The binder covers an exposed β-strand of its target, a DUF3828 domain-containing protein from Gammaproteobacteria, along with neighboring side chains and part of the target's N-terminal segment. It is a minibinder of 74 residues, built from strands and helices.

The target sequence is: MRFLYAMSLWLSAFAATAGESPVSTVQTFYAWAIAPEHADGDVAQVRHLLGRELFAALEAQRAYEAACARRVPADVKPHMLDQSPFFLWPDQPTAMVSTIAQVKGDTARVRARLAVDSLQWTDTVVLGRQDDRWVILDIAWREGTLTRRLAEFAAQRCTP

The starting binder sequence is: NEEDIDESYYTEITVPGLTFKIYYGGEIVIEANPEELEKYSREELLQILEDNKEEMGENYDAVVEFLIEVLDAQ

A model of the two together, with the target as the first chain:
Amino acid sequence: MRFLYAMSLWLSAFAATAGESPVSTVQTFYAWAIAPEHADGDVAQVRHLLGRELFAALEAQRAYEAACARRVPADVKPHMLDQSPFFLWPDQPTAMVSTIAQVKGDTARVRARLAVDSLQWTDTVVLGRQDDRWVILDIAWREGTLTRRLAEFAAQRCTP
Amino acid sequence: NEEDIDESYYTEITVPGLTFKIYYGGEIVIEANPEELEKYSREELLQILEDNKEEMGENYDAVVEFLIEVLDAQ
């Protein structure tokens, strides 16, 4: 094995645009998703970071919740997600500390180390290329995935 | 008998102020952001690598060695 050591320093190196690499997409997404005001799952601001199917599934989730809210009495809690769809309950990260990306052609997996206070854990972001950009296709948690969670949730009945 | 070293096959490890890109063929490229690096102590950066040791697998020792070399050169 050969090590080629190259050190590059630049004064204001943040010219990387979301979608240019798997890591830049993940960094931009979590900077957005960590903010508490984005916990309702409205992904309009990050549409360009999401794969077409994942974006559609998140939009469908919001529509499903709205429909369920209309079908119950005003004093009954409708069937809905109680927290951000992007994290496994009860995870509420305030930071992403580091990433480890494995890139294989047009697919990538990014292990993102997330943190709140002294707690850290790793969530895995699955990415692919769509329209010459790296976009998020799924998020895998310590148990389950975002796409599976959305599909299972939508299959449930609204509580009357 | 083709041994394709594709630039599309790599591991990229990102910590505050440093990126280590390790291509399938063994080439390692290190990029630094000095403004971000200034925000962290040597000990904090080494702790971040240690916290990720299991996920880094076989790359851990090489990345720690390169981090130390980068910091010692500063």

Nothing here is measured in the laboratory: the structures and the verdict on each mutation are all computed. Each mutant is made from the incumbent, the best design so far, and compared with it.

At the outset, the binder's first strand and the loop before it pair with the target, joining the backbones of binder Ser8, Tyr10, Glu12 and Thr14 to those of target Gly105, Val103, Ala101 and Thr99, respectively. The binder's second helix lies against target Ile100 and Arg113, while its third strand and third helix meet the N-terminal segment.

The first mutant is E55Q. Binder Glu55, in the second helix, forms a salt bridge with target Arg113 and a hydrogen bond with Thr122. The calculation disfavors the change. Gln55 instead rests on target Ile100 and makes a backbone hydrogen bond with Arg111, and binder Asn52 loses touch with Arg113. Glutamine has nearly the shape of glutamate, so the missing negative charge is the likely cause.

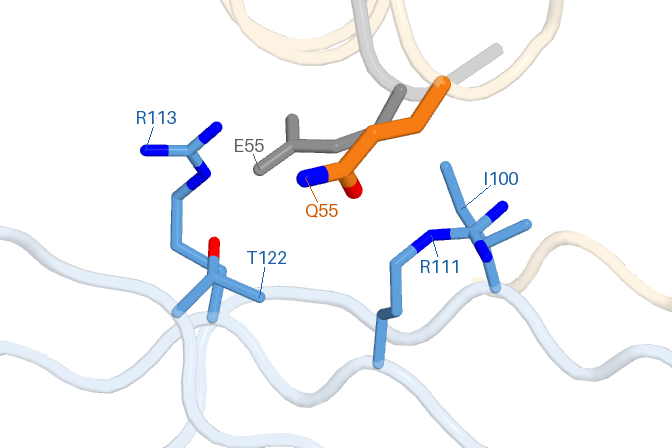
E55Q, with the old side chain in gray, the new one in orange, and target Ile100, Arg111, Arg113 and Thr122 in blue. Here and below, any dashes link polar atoms that lie close in one sampled model; the description keeps to bonds found in a majority of the models.

E69D shortens Glu69, a residue of the third helix with no stable target contact. This mutant is also disfavored. Asp69 finds no partner either, although contacts shift elsewhere: binder Glu55 gains a salt bridge with target Arg111, while Asp51 and Asn52 lose hydrogen bonds. The contacts offer no clear explanation, but aspartate's poorer fit to helices may contribute.

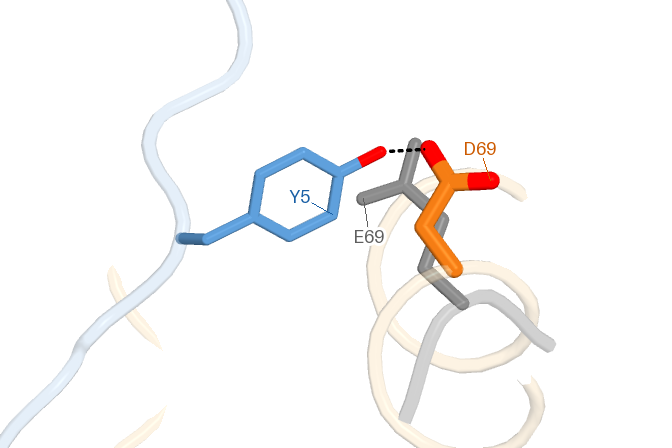
E69D near target Tyr5, with the old binder laid onto the new pose.

Y10L alters the first strand, where binder Tyr10 both pairs with the backbone of target Val103 and packs against that residue. The calculation strongly disfavors it, and no reliable binding mode emerges. Leucine has the same backbone groups to offer, which suggests that the broad aromatic side chain matters, whether by covering Val103 or by steadying the strand.

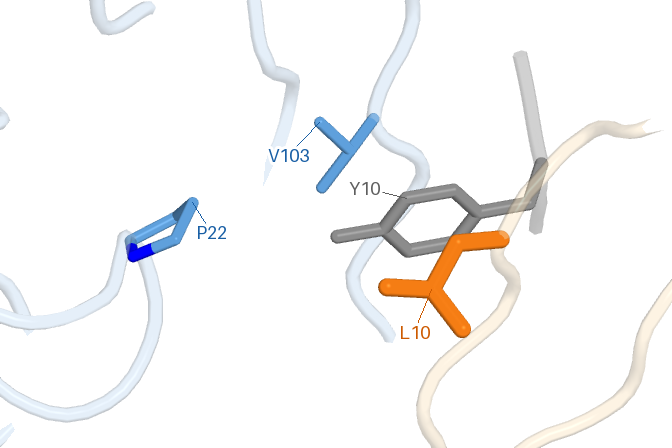
Y10L beside target Pro22 and Val103.

In the third strand, I28L replaces an isoleucine that only grazes target Tyr5. The calculation is indifferent. Leu28 brushes target Ala6, Met7 and Ser8, and some polar contacts of the second helix rearrange. Trading one lightly engaged aliphatic side chain for its isomer probably changes little.

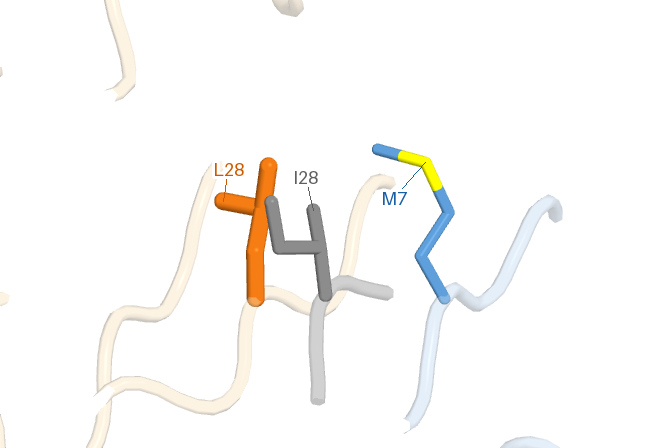
I28L near target Met7, with the old binder laid onto the new pose.

E69K reverses the charge of binder Glu69, which has no lasting partner on the target. The mutant comes out level with the incumbent, and Lys69 likewise makes no lasting contact. Since lysine is tolerated and aspartate is not, charge seems to matter less here than side-chain length or helix preference.

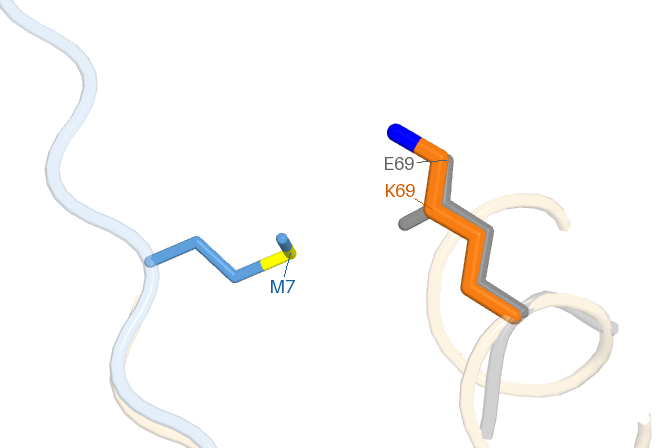
E69K near target Met7, with the old binder laid onto the new pose.

F66K puts a charged residue in place of Phe66, which packs from the third helix onto target Tyr5. It is neither favored nor disfavored. The binder shifts its pose, and Lys66 makes only slight contact with target Met7. The aromatic pairing appears dispensable, perhaps because this part of the interface can settle in more than one way.

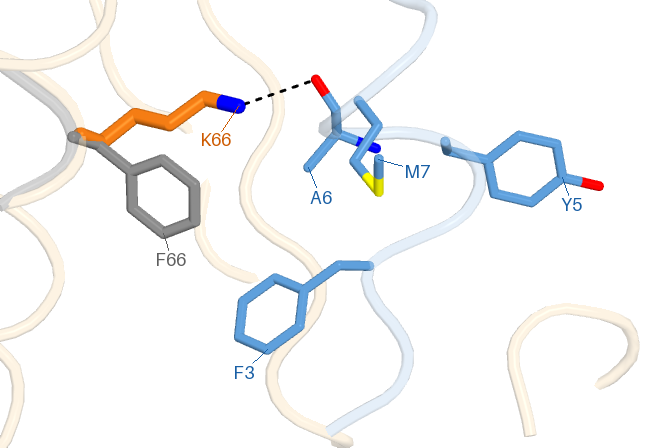
F66K with target Phe3, Tyr5, Ala6 and Met7.

Three mutations come together in E12V/I28F/F66W. Binder Glu12 packs on target Val23 and pairs with the backbone of Ala101, while Ile28 grazes Tyr5 and Phe66 rests against it. The combination is disfavored by the calculation. Val12 keeps the contacts of Glu12, but the pose moves, with Phe28 skimming target Leu4 and Trp66 lying on Phe3. Binder Tyr9 also comes away from target Gly105. The larger rings may displace the binder, though no single mutation can be blamed.

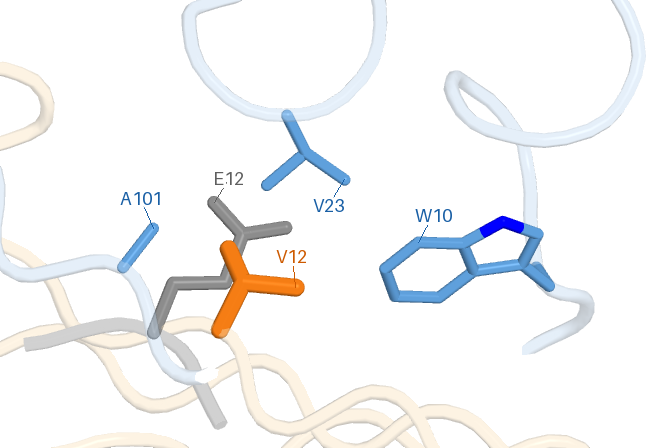
E12V, from the triple mutant, with target Trp10, Val23 and Ala101.

E31M changes a third-strand glutamate that lies against target Trp10. The calculation shows no real preference. Met31 packs on the same ring, and the second helix exchanges some contacts. The aliphatic stem shared by both residues probably supplies this packing, leaving the charge unimportant.

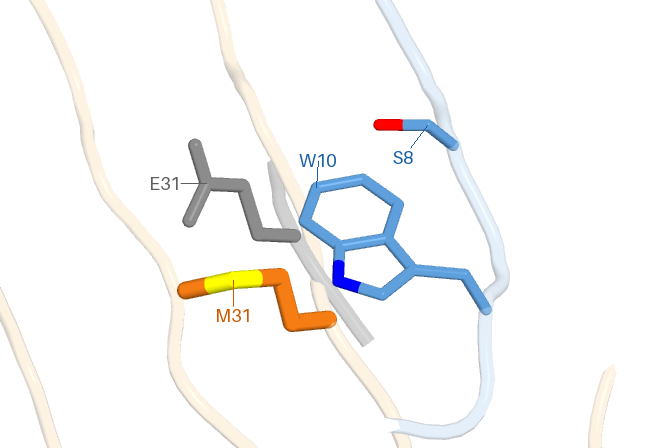
E31M with target Ser8 and Trp10.

E55L places a hydrophobic residue where binder Glu55 engages target Arg113 and Thr122. The calculation disfavors this mutant. Leu55 packs against target Ser98, Ile100 and Arg111, but the salt bridge is gone and binder Asn52 again parts from Arg113. Two uncharged replacements have now fared alike, supporting the inference that extra packing cannot substitute for the carboxylate.

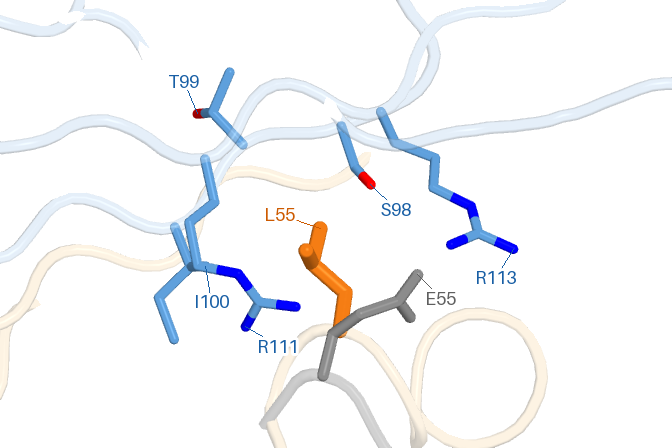
E55L with target Ser98, Ile100, Arg111 and Arg113, the old binder laid onto the new pose.

One helical turn away, N52L replaces an asparagine that hydrogen-bonds to target Ser98 and Arg113 and packs on Ile100 and Arg113. The result is a draw. Leu52 retains only the packing on Ile100, while binder Ile28 gains a backbone hydrogen bond with target Ser8. The polar contacts of Asn52 seem easier to give up than those of Glu55. The starting design remains the incumbent.

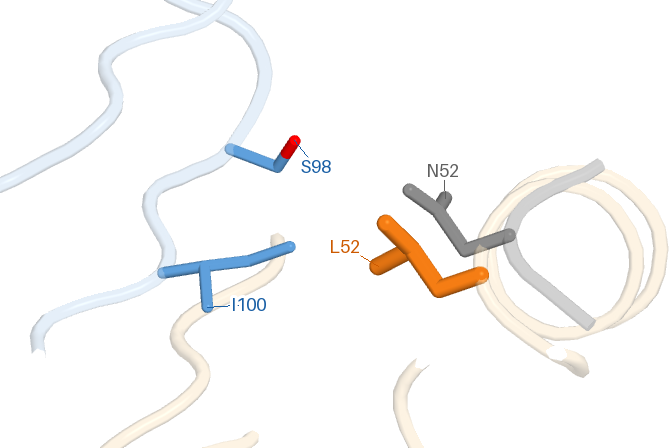
N52L with target Ser98 and Ile100, the old binder laid onto the new pose.

P16E/V29R/P34K alters three separate places. Pro16, in a loop, lightly touches target Val97; Val29, in the third strand, lightly touches Ala6; and Pro34, in the first helix, has no stable contact. The calculation favors this mutant, which becomes the incumbent with all three mutations. Glu16 still only grazes Val97, but Arg29 packs on Ala6, and Lys34 packs on target Leu11 and forms a backbone hydrogen bond with Trp10. Proline lacks an amide hydrogen, so replacing Pro34 plausibly lets the backbone pairing extend along the target's N-terminal segment. The three mutations are not tested separately, however, so the credit belongs to the set.

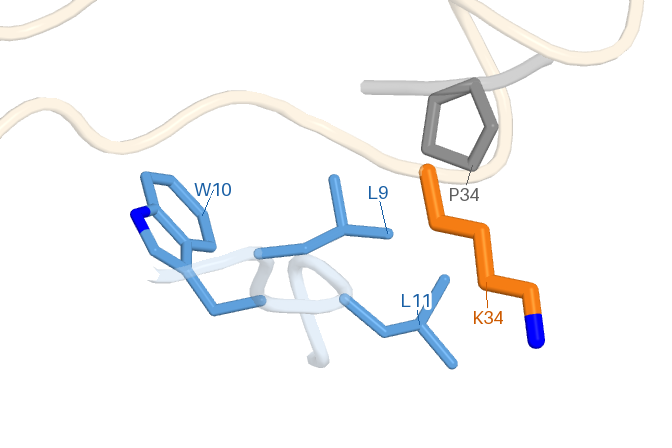
P34K, from the triple mutant, with target Leu9, Trp10 and Leu11.

Y10M/E12A/E31A changes the binder residues that pack on target Val103, Val23 and Trp10, respectively, the first two of which also take part in strand pairing. It is heavily disfavored, and the complex has no dependable predicted arrangement. Losing Tyr10 may be enough, as in Y10L, but the alanines also remove packing surface and could share the blame.

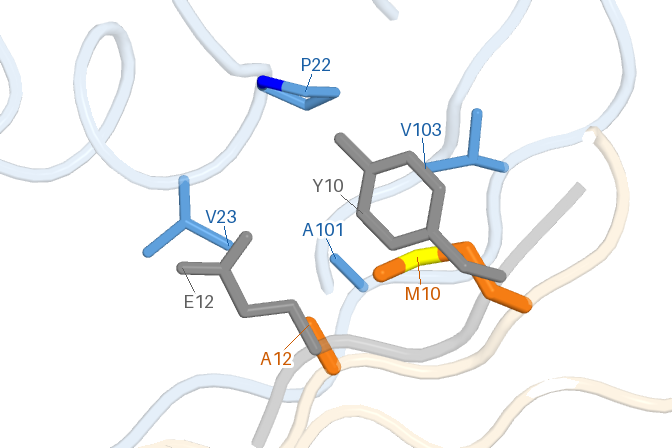
Y10M and E12A with target Pro22, Val23, Ala101 and Val103.

In Y10V/I30R/E35F, the old residues are Tyr10, against target Val103; Ile30, paired with the backbone of target Ala6 and Ser8; and Glu35, just reaching Leu11. The calculation disfavors this combination by a wide margin, again leaving the binder's placement uncertain. Valine suits strands but cannot cover the area of a tyrosine ring. That fits the other results at position 10, although Arg30 or Phe35 may do harm too.

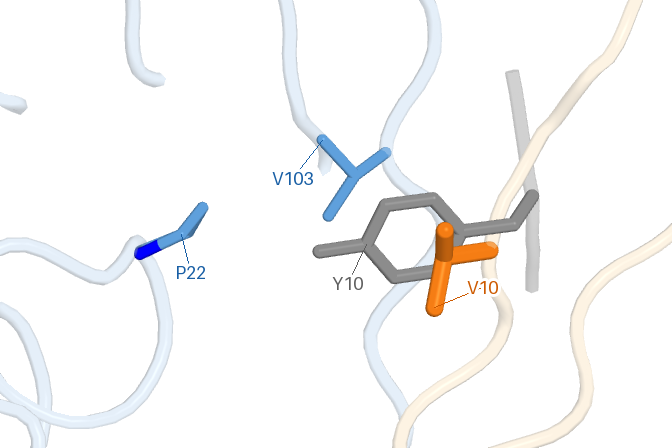
Y10V, from the triple mutant, with target Pro22 and Val103.

T14N modifies the end of the paired first strand, where binder Thr14 bonds to target Thr99 through the backbone. This mutation is favored by the calculation and is carried into a new incumbent. Asn14 preserves the pairing and adds a side-chain hydrogen bond to Thr99, and binder Asn52 recovers a hydrogen bond with Arg113 that the previous incumbent lacks. The amide of asparagine reaches farther than the hydroxyl of threonine, which probably allows the added bond.

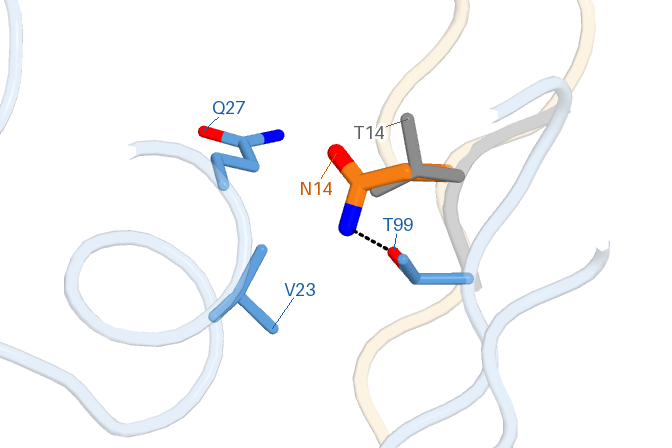
T14N with target Val23, Gln27 and Thr99.

E27K reverses the charge of a binder loop residue that packs on target Leu4. The calculation finds little to choose between mutant and incumbent. Lys27 still lies on Leu4, although binder Lys34 loses its backbone bond with target Trp10. Either long side chain can apparently provide the packing, and the Lys34 bond does not seem essential by itself.

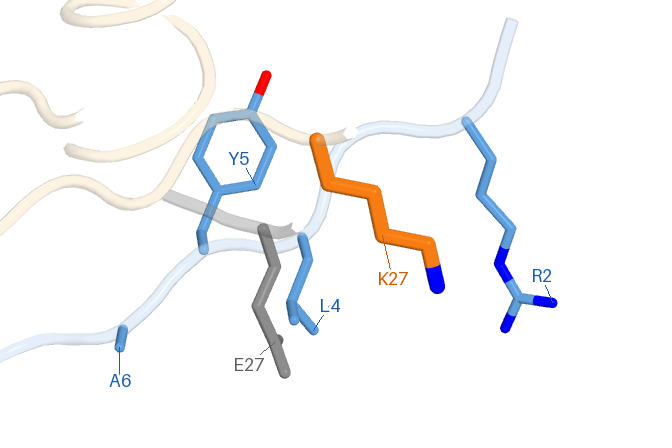
E27K with target Arg2, Leu4, Tyr5 and Ala6.

E27F puts an aromatic ring in place of the same glutamate beside target Leu4. The mutant is neither favored nor disfavored. Phe27 packs on Leu4, and binder Ala62 and Glu65 come to rest against target Phe3. These added contacts bring no evident benefit, and the position seems to accept acidic, basic and aromatic residues alike.

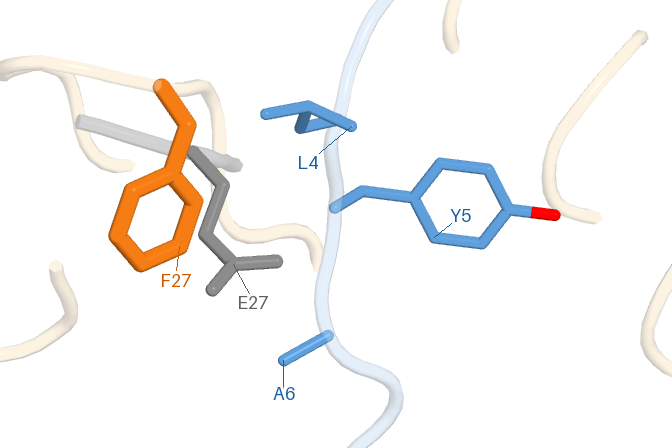
E27F with target Leu4, Tyr5 and Ala6.

The best design overall is T14N/P16E/V29R/P34K, which the calculation strongly favors over the start and whose interface is predicted with confidence.

Its sequence is: NEEDIDESYYTEINVEGLTFKIYYGGEIRIEANKEELEKYSREELLQILEDNKEEMGENYDAVVEFLIEVLDAQ

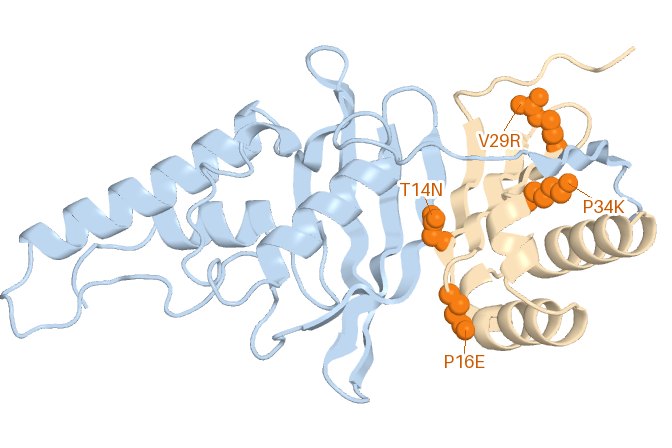
The final complex, with the target in pale blue, the binder in pale orange, and the side chains that differ from the start as orange spheres.

The predictions favor a binder that pairs backbones with this target in two places. The first strand follows target Thr99 to Gly105, and is best served by tyrosine at binder position 10, against Val103, and asparagine at 14, bonded to Thr99. On the other front, binder residues 28, 30, 32 and 34 pair with target Leu4 to Trp10, an arrangement seen with Glu16, Arg29 and Lys34 introduced together. The second helix should present a negatively charged side chain, Glu55, to target Arg113.

Binder positions 27, 28, 31, 52 and 66 tolerate the single replacements tried, and added hydrophobic contact there brings no predicted gain. The changes to avoid are an aliphatic residue in place of Tyr10, an uncharged one in place of Glu55, aspartate at 69, and the combination of Val12 with larger rings at 28 and 66.